# A nanobody against the CRISPR protein Cmr5, trial by trial

The target is Cmr5, a type III-B CRISPR module-associated protein from the bacterium *Teredinibacter turnerae*.

Target sequence, which may be one domain of the protein: MTQAIAQQQNQKRAASALKWLQDNKRTQFSSELKPKSAQFPVMIHSAGLGQACAFYKSRENGTAEKALYEKLSRWLTQEMDEPIYANTPTGQSDLLAAITTSSQDKYRLAQIEAQAYLFWIKHLAKAELAGSET

Starting nanobody, numbered sequentially from its first residue: QVQLVESGGGLVQAGGSLRLSCAASGSTVSFDFMGWYRQAPGKQREVVATSLLGDIAYYADSVKGRFTISRDNDKNTVDLQMNNLKPEDTADYYCRAIRIIDDDDQYDYWGQGTQVTVSS

The two are predicted to dock like this:
Amino acid sequence: MTQAIAQQQNQKRAASALKWLQDNKRTQFSSELKPKSAQFPVMIHSAGLGQACAFYKSRENGTAEKALYEKLSRWLTQEMDEPIYANTPTGQSDLLAAITTSSQDKYRLAQIEAQAYLFWIKHLAKAELAGSET
Amino acid sequence: QVQLVESGGGLVQAGGSLRLSCAASGSTVSFDFMGWYRQAPGKQREVVATSLLGDIAYYADSVKGRFTISRDNDKNTVDLQMNNLKPEDTADYYCRAIRIIDDDDQYDYWGQGTQVTVSS
């Protein structure tokens, strides 16, 4: 992968994360986006992608955890260039379902990409949602 | 030590234009994020425009089409061209810059602000 291609992919992650955070700054869960977005990559590191996703997905609709899971799921199955878990049988892609039916090689790639994507969510949440601190 | 210094604020008639500039002193590295925020009296600070990774611009809906953010990486500056100004654009305007250090840490710098007043 050339340096220009790697920079372009990272720019797409960052742009996607920024737009999503701006679109969600007025939701009921927006006050929890900063702490929960910081916790997600830590949980992936300590417990693995599958366990972290199961925990975040298990929360009720309308929580920051559930919203973060759904965004990560869309990124890895649909929105990124060359999605790691493309072509799910239903076309209604769900990351946790795809993890359970796919190879360990795809799982390792998905965990790397999840960390790369959640890096931007975490840092941009600090930047864009820090206004609640002032 | 990094400091952000804003300039270009002032008094302008509605419909007019101003160009704000923010210079980062004390840094030879580029920032991952630079942006403009504003705070009107009695209101919370809000995002106006941001420049992420030098190429990705975001604009608040209230300024889209009227304001343009741009960077000069050689000068370590970020500018905000403000056209068709309205009285509701009256605020203190703040520059912000972020340099990400690692997965858990970043430096987050704010300028002291520059006042923009738009008279009707």

Nobody measured binding here: the structures, the contacts and every gain or loss below were computed by a structure prediction model.

Trial 1 was Leu53Gly, in the second binding loop (CDR2) of the nanobody. It brought a large predicted gain, and the glycine was carried forward. Leu53 had rested against Gln11 and Trp120 of the target, whereas Gly53 has no side chain and only grazed Gln11. Some neighboring contacts went too: Leu52 no longer reached the target's Leu124, Ile56 left Ala15, and the hydrogen bond between Asp55 and Gln11 disappeared. In exchange, the nanobody's framework came into play, with Tyr37 against Glu128, Val47 against Gln22, and Gln44 hydrogen-bonded to Arg26. Removing a bulky side chain from the loop may have let the framework settle closer to the target.

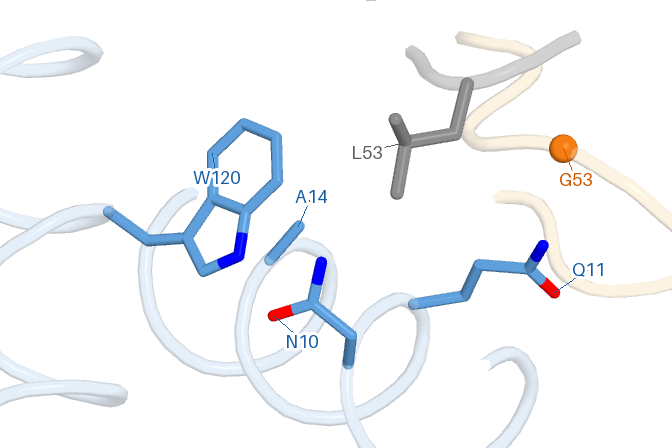
Close-up of Leu53Gly, with the old side chain in gray, the new residue in orange, and target residues Asn10, Gln11, Ala14 and Trp120 in blue. Throughout, dashed lines are the polar contacts of just the one model drawn; only those that persist from model to model count as bonds in the text.

Trial 2 was Thr50Trp, at the base of CDR2. The result was a predicted loss, so the parent sequence kept its threonine. Thr50 sat against Leu18 of the target, and Trp50 still did. The nanobody's Phe33 even picked up a contact with Trp120. Since nothing was visibly lost, the contacts don't explain the result; one possibility is that so large a side chain is hard to accommodate in a place where a small one already fits.

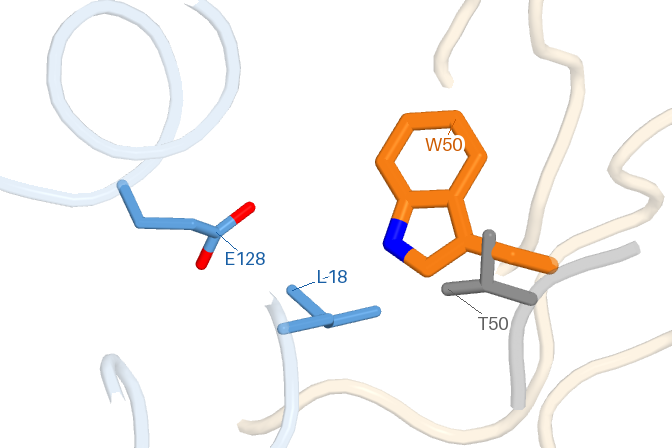
Close-up of Thr50Trp, with target residues Leu18 and Glu128.

Trial 3 paired two CDR2 substitutions, Leu52Phe/Ile56Thr. Together they gave a large predicted gain and became part of the parent sequence. Leu52 had been touching only Ala14 and Ala15 of the target. Phe52 covered both and also reached Gln11, Leu18, Trp120 and Leu124. Ile56 had lain against Gln8, Gln11 and Lys12; Thr56 kept the last two and added a hydrogen bond from its backbone to Gln11. Asp55 gained a backbone hydrogen bond to Gln11 as well, while Gln106 lost its bond to the backbone of His123. The broad aromatic ring of Phe52 probably suits this largely nonpolar patch, but the two substitutions were made together, so their shares can't be separated.

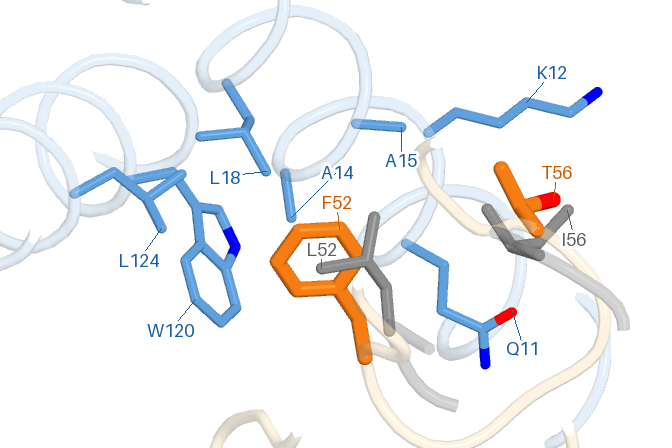
Close-up of Leu52Phe/Ile56Thr, with target residues Gln11, Lys12, Ala14, Ala15, Leu18, Trp120 and Leu124.

Trial 4 was Phe33Val/Tyr107Glu, one change in CDR1 and one in CDR3. A predicted gain followed, smaller than the two before it, and both substitutions were kept. Phe33 had touched Trp120 and Leu124 of the target; the smaller Val33 held on to Trp120 alone. Position 107 had no steady contact with the target either before or after. The one contact gained was a hydrogen bond from the side chain of Gln106 to the backbone of His123. That is a thin basis for an explanation, and the contacts don't show which substitution helped.

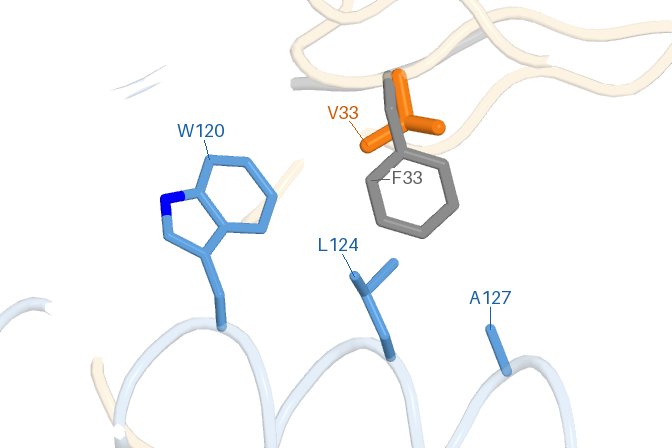
Close-up of Phe33Val, with target residues Trp120, Leu124 and Ala127.

Trial 5 was Gly54Asp/Asp104Arg, joining a CDR2 change to a CDR3 change. It came out with a large predicted loss, and the parent sequence stood. Asp104 had formed a salt bridge with Lys122 of the target and a backbone hydrogen bond to Lys126. Arg104 had neither, and was left with slight contact to His123. At position 54, glycine and aspartate alike only brushed Gln11. The whole nanobody also shifted on the target, and Phe52 came away from Trp120 and Thr56 from Lys12. Putting a positive charge near two lysines likely caused repulsion, though the aspartate at position 54 may have contributed.

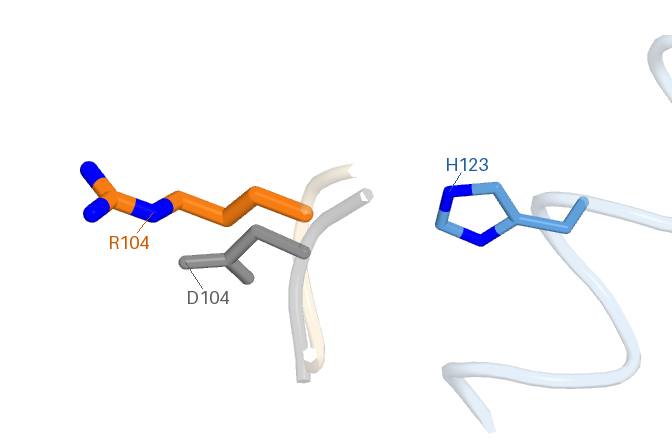
Close-up of Asp104Arg, with the old binder laid onto the new pose and target residue His123.

Trial 6 was Asp102Gly, in CDR3. The prediction hardly moved, and the parent sequence was retained. Asp102 had made a hydrogen bond to His123 of the target through its backbone, not its side chain. With Gly102 that bond was gone and only marginal contact with His123 remained. The bond therefore seems to have added little to the predicted binding.

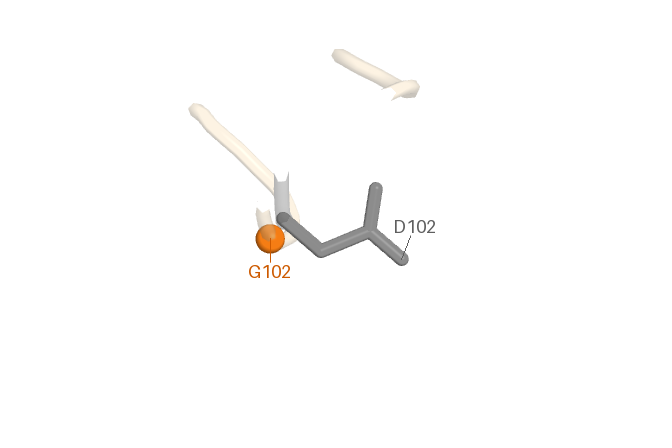
Close-up of Asp102Gly, where no target residue lies close enough to be drawn.

Trial 7 was Asp104Asn, again in CDR3. This made no real difference to the prediction, and aspartate stayed in the parent sequence. Asn104 is about the same size as aspartate but uncharged, so the salt bridge with the target's Lys122 was lost. The backbone hydrogen bond to Lys126 survived. It appears that the salt bridge itself is worth little here, and that a neutral side chain is tolerated where it stood.

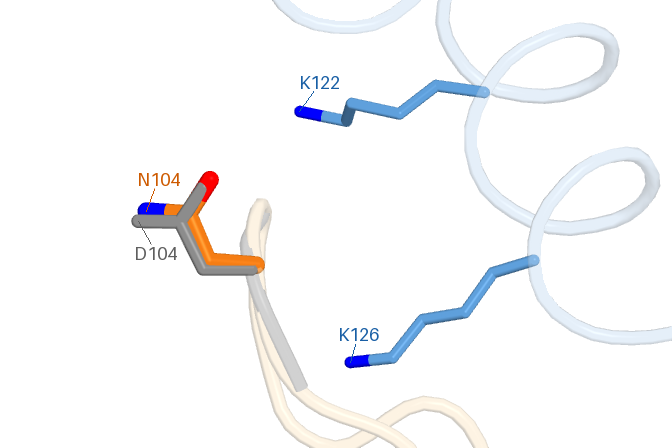
Close-up of Asp104Asn, with target residues Lys122 and Lys126.

Trial 8 was Asp55Tyr/Ile100Met, one substitution in CDR2 and one in CDR3. A large predicted loss resulted, leaving the parent sequence unchanged. Asp55 had made only light contact with Gln11 of the target, while Tyr55 lay against Lys12. Ile100 had been set among Phe119, Trp120 and His123; Met100 kept the first two, lost His123, and touched Asn10 and Ala116 instead. The nanobody moved to a different pose, in which Ser30 and Phe31 formed new hydrogen bonds to Gln7. That shift cost Phe52 its contacts with Trp120 and Leu124, and Val47 its contact with Gln22. The weaker hold of Phe52 may account for much of the loss, but which substitution moved the nanobody is unknown.

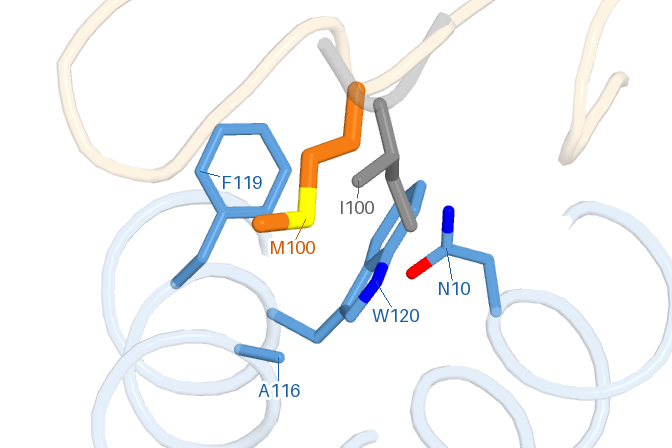
Close-up of Ile100Met, with the old binder laid onto the new pose and target residues Asn10, Ala116, Phe119 and Trp120.

Trial 9 was Asp105Tyr, in CDR3. The predicted outcome was about level with the parent sequence, which was kept. Asp105 had only skimmed His123 and Lys126 of the target, and Tyr105 did the same. A large aromatic side chain in place of a small charged one found no new hold, which suggests that this position lies at the margin of the interface.

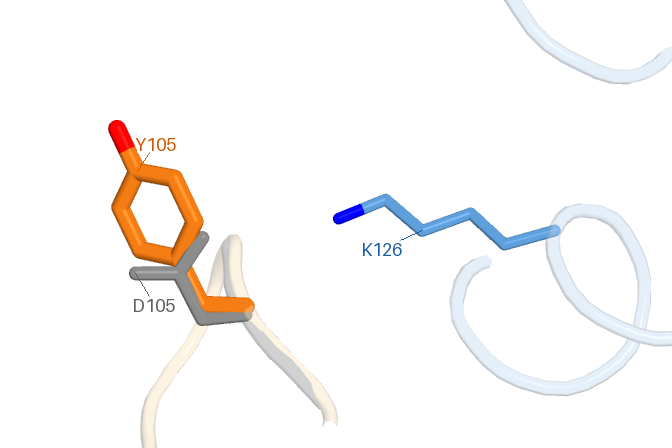
Close-up of Asp105Tyr, with target residue Lys126.

Trial 10 was Phe52Trp/Tyr58Ser, both in CDR2. It carried a large predicted loss, and neither substitution was adopted. Trp52 still touched Gln11, Ala14, Ala15, Leu18 and Leu124 of the target, and added a backbone hydrogen bond to Gln11, but it lost Trp120. Tyr58 had covered Leu18, Lys19 and Gln22, whereas Ser58 came only lightly near Ala15. New hydrogen bonds from Gln44 to Arg26 and from Thr56 to Gln11 did not make up for this. Serine is probably too small to fill the space tyrosine had occupied, although the tryptophan may share the blame.

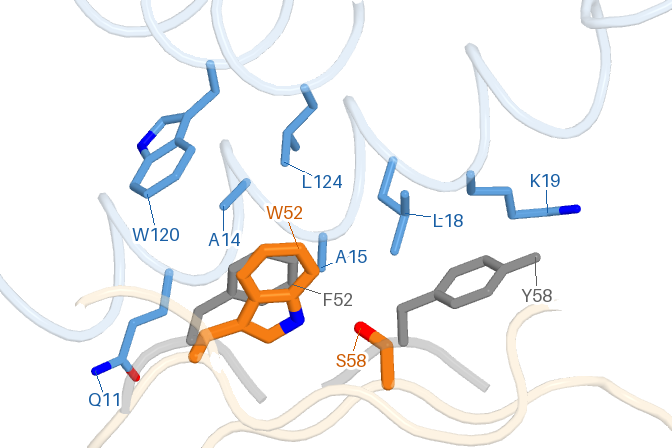
Close-up of Phe52Trp/Tyr58Ser, with target residues Gln11, Ala14, Ala15, Leu18, Lys19, Trp120 and Leu124.

Trial 11 was Thr50Lys, back at the base of CDR2. The predicted loss was large, and threonine remained. Thr50 had rested against Leu18 of the target. For the lysine variant the model could not settle on a reliable placement, so there are no new contacts to compare. A long, charged side chain is likely a poor match for a spot facing leucine.

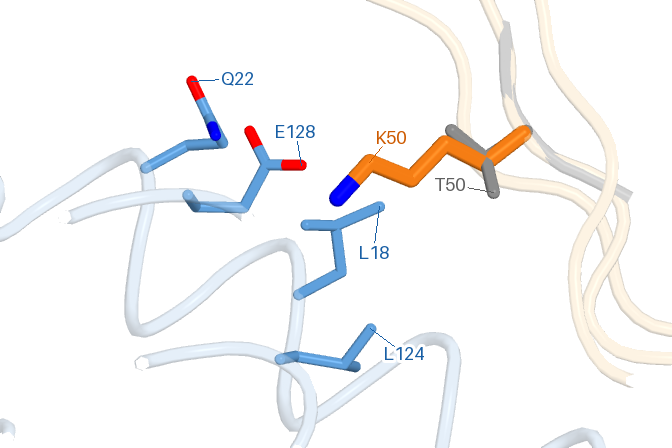
Close-up of Thr50Lys, with the variant laid onto the earlier design's pose and target residues Leu18, Gln22, Leu124 and Glu128.

Trial 12 was Asp102Ser/Asp105Tyr, a pair in CDR3. There was next to no predicted change, and the parent sequence went on as before. Ser102 lost the backbone hydrogen bond to the target's His123, and Tyr105 met Lys126 only in passing. The salt bridge between Asp104 and Lys122 also vanished. Losing all this at so little cost suggests that these polar contacts contribute only modestly.

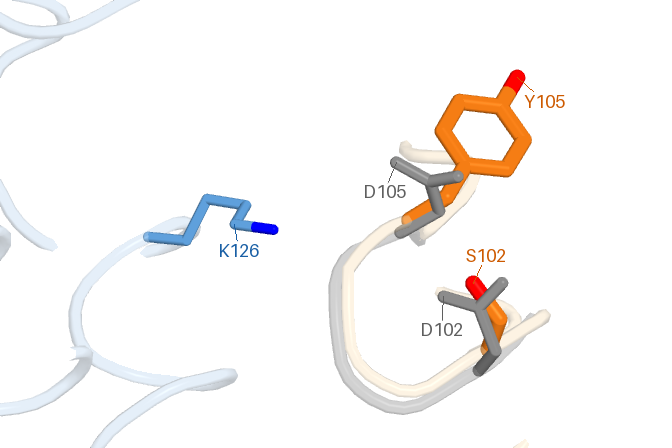
Close-up of Asp102Ser/Asp105Tyr, with target residue Lys126.

Trial 13 was Ile100Phe/Gln106Tyr, also within CDR3. It produced a predicted loss, and both original residues were kept. Phe100 touched the same three target residues as isoleucine had: Phe119, Trp120 and His123. The contacts changed more at position 106. Gln106 had bonded to both the side chain and the backbone of His123 while lying against His123 and Lys126. Tyr106 gave up His123 altogether, bonding to the backbone of Lys126 and resting on Lys126 and Ala127. Losing the polar link to His123 may have hurt, but a tight fit for the larger Phe100 can't be ruled out.

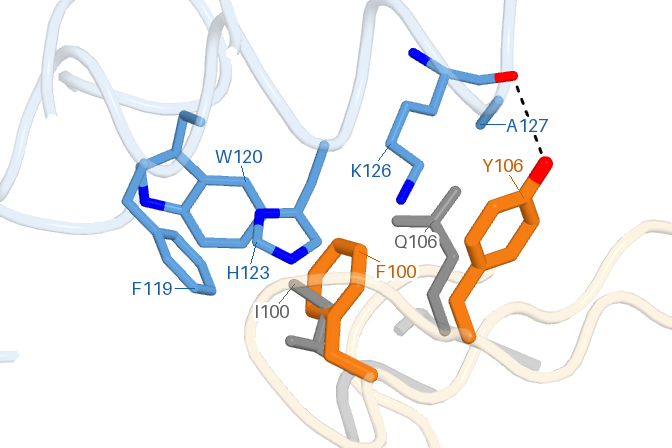
Close-up of Ile100Phe/Gln106Tyr, with target residues Phe119, Trp120, His123, Lys126 and Ala127.

Trial 14 was Phe52Arg/Asp103Ile, spanning CDR2 and CDR3. The outcome was a large predicted loss, and the parent sequence was left alone. Phe52 had touched six target residues, from Gln11 to Leu124, and the backbone of Asp103 had bonded to Lys122 and His123. No trustworthy placement emerged for the variant, so its contacts can't be read. A charged arginine is likely unwelcome on the nonpolar surface that phenylalanine had covered; the effect of Asp103Ile can't be told apart.

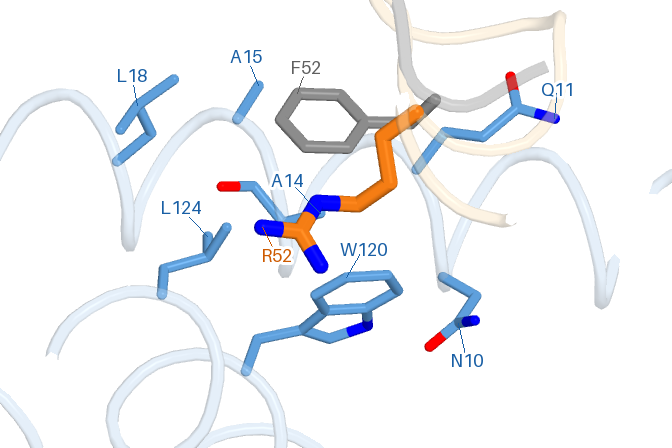
Close-up of Phe52Arg, with the variant laid onto the earlier design's pose and target residues Asn10, Gln11, Ala14, Ala15, Leu18, Trp120 and Leu124.

Trial 15 was Gly54Gln/Asp108Val, in CDR2 and CDR3. The prediction stayed essentially where it was, and so did the parent sequence. Gln54, like Gly54, only grazed the target's Gln11, and Val108 lost the faint contact Asp108 had with Ala127. Elsewhere Thr56 gained a hydrogen bond to Gln11 but left Lys12, Phe52 lost Trp120, and Arg96 no longer rested on Ala127. Why these losses cost so little isn't clear from the contacts.

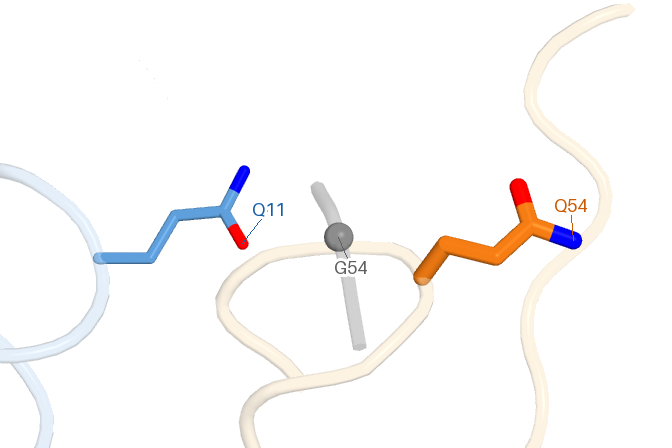
Close-up of Gly54Gln, with target residue Gln11.

That was the last trial. The best design overall is the one reached in trial 4, which carries Phe33Val, Leu52Phe, Leu53Gly, Ile56Thr and Tyr107Glu, and it has a large predicted gain over the starting nanobody.

Final nanobody: QVQLVESGGGLVQAGGSLRLSCAASGSTVSFDVMGWYRQAPGKQREVVATSFGGDTAYYADSVKGRFTISRDNDKNTVDLQMNNLKPEDTADYYCRAIRIIDDDDQEDYWGQGTQVTVSS

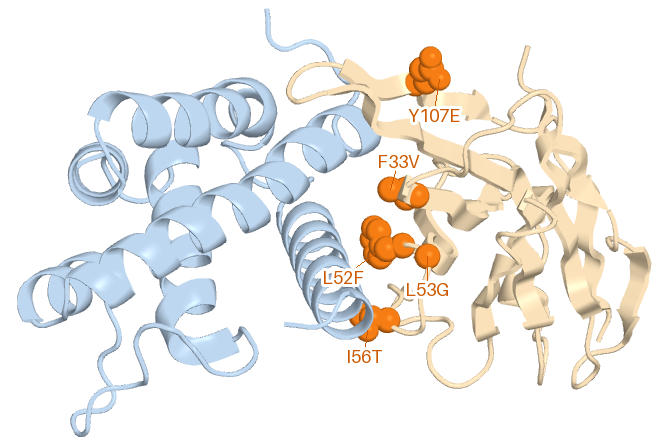
The whole final complex, with the target in pale blue, the binder in pale orange, and the side chains that differ from the start shown as orange spheres.

What does this target want from a binder? The predictions favor a nonpolar center with CDR2 pressed against the helices around Ala14, Ala15, Leu18, Trp120 and Leu124. Phenylalanine at binder position 52 covers that patch best among the residues tried. Arginine there, and tryptophan too, came with large predicted losses, though each had a partner substitution. Next to it, position 50 favors a small threonine over tryptophan or lysine, and position 53 favors glycine over leucine. Tyrosine at 58 looks worth keeping for its cover of Leu18, Lys19 and Gln22, and threonine at 56 sits well beside Gln11 and Lys12, but both were tested only in pairs.

In CDR3, the predictions favor isoleucine at 100, against Phe119, Trp120 and His123, and glutamine at 106, bonded to His123. Here too the evidence comes from paired substitutions. Positions 102 and 105 are tolerant, and 104 accepts aspartate or asparagine. Arginine at 104 is best avoided, since Lys122 and Lys126 of the target lie close by.

The broader lesson is that the number of contacts was a poor guide. Trading leucine for glycine at 53 removed contacts and still gave a large predicted gain, while losing a salt bridge at 104 changed almost nothing. For this target, the predictions reward a good nonpolar fit in the center more than extra polar contacts at the rim.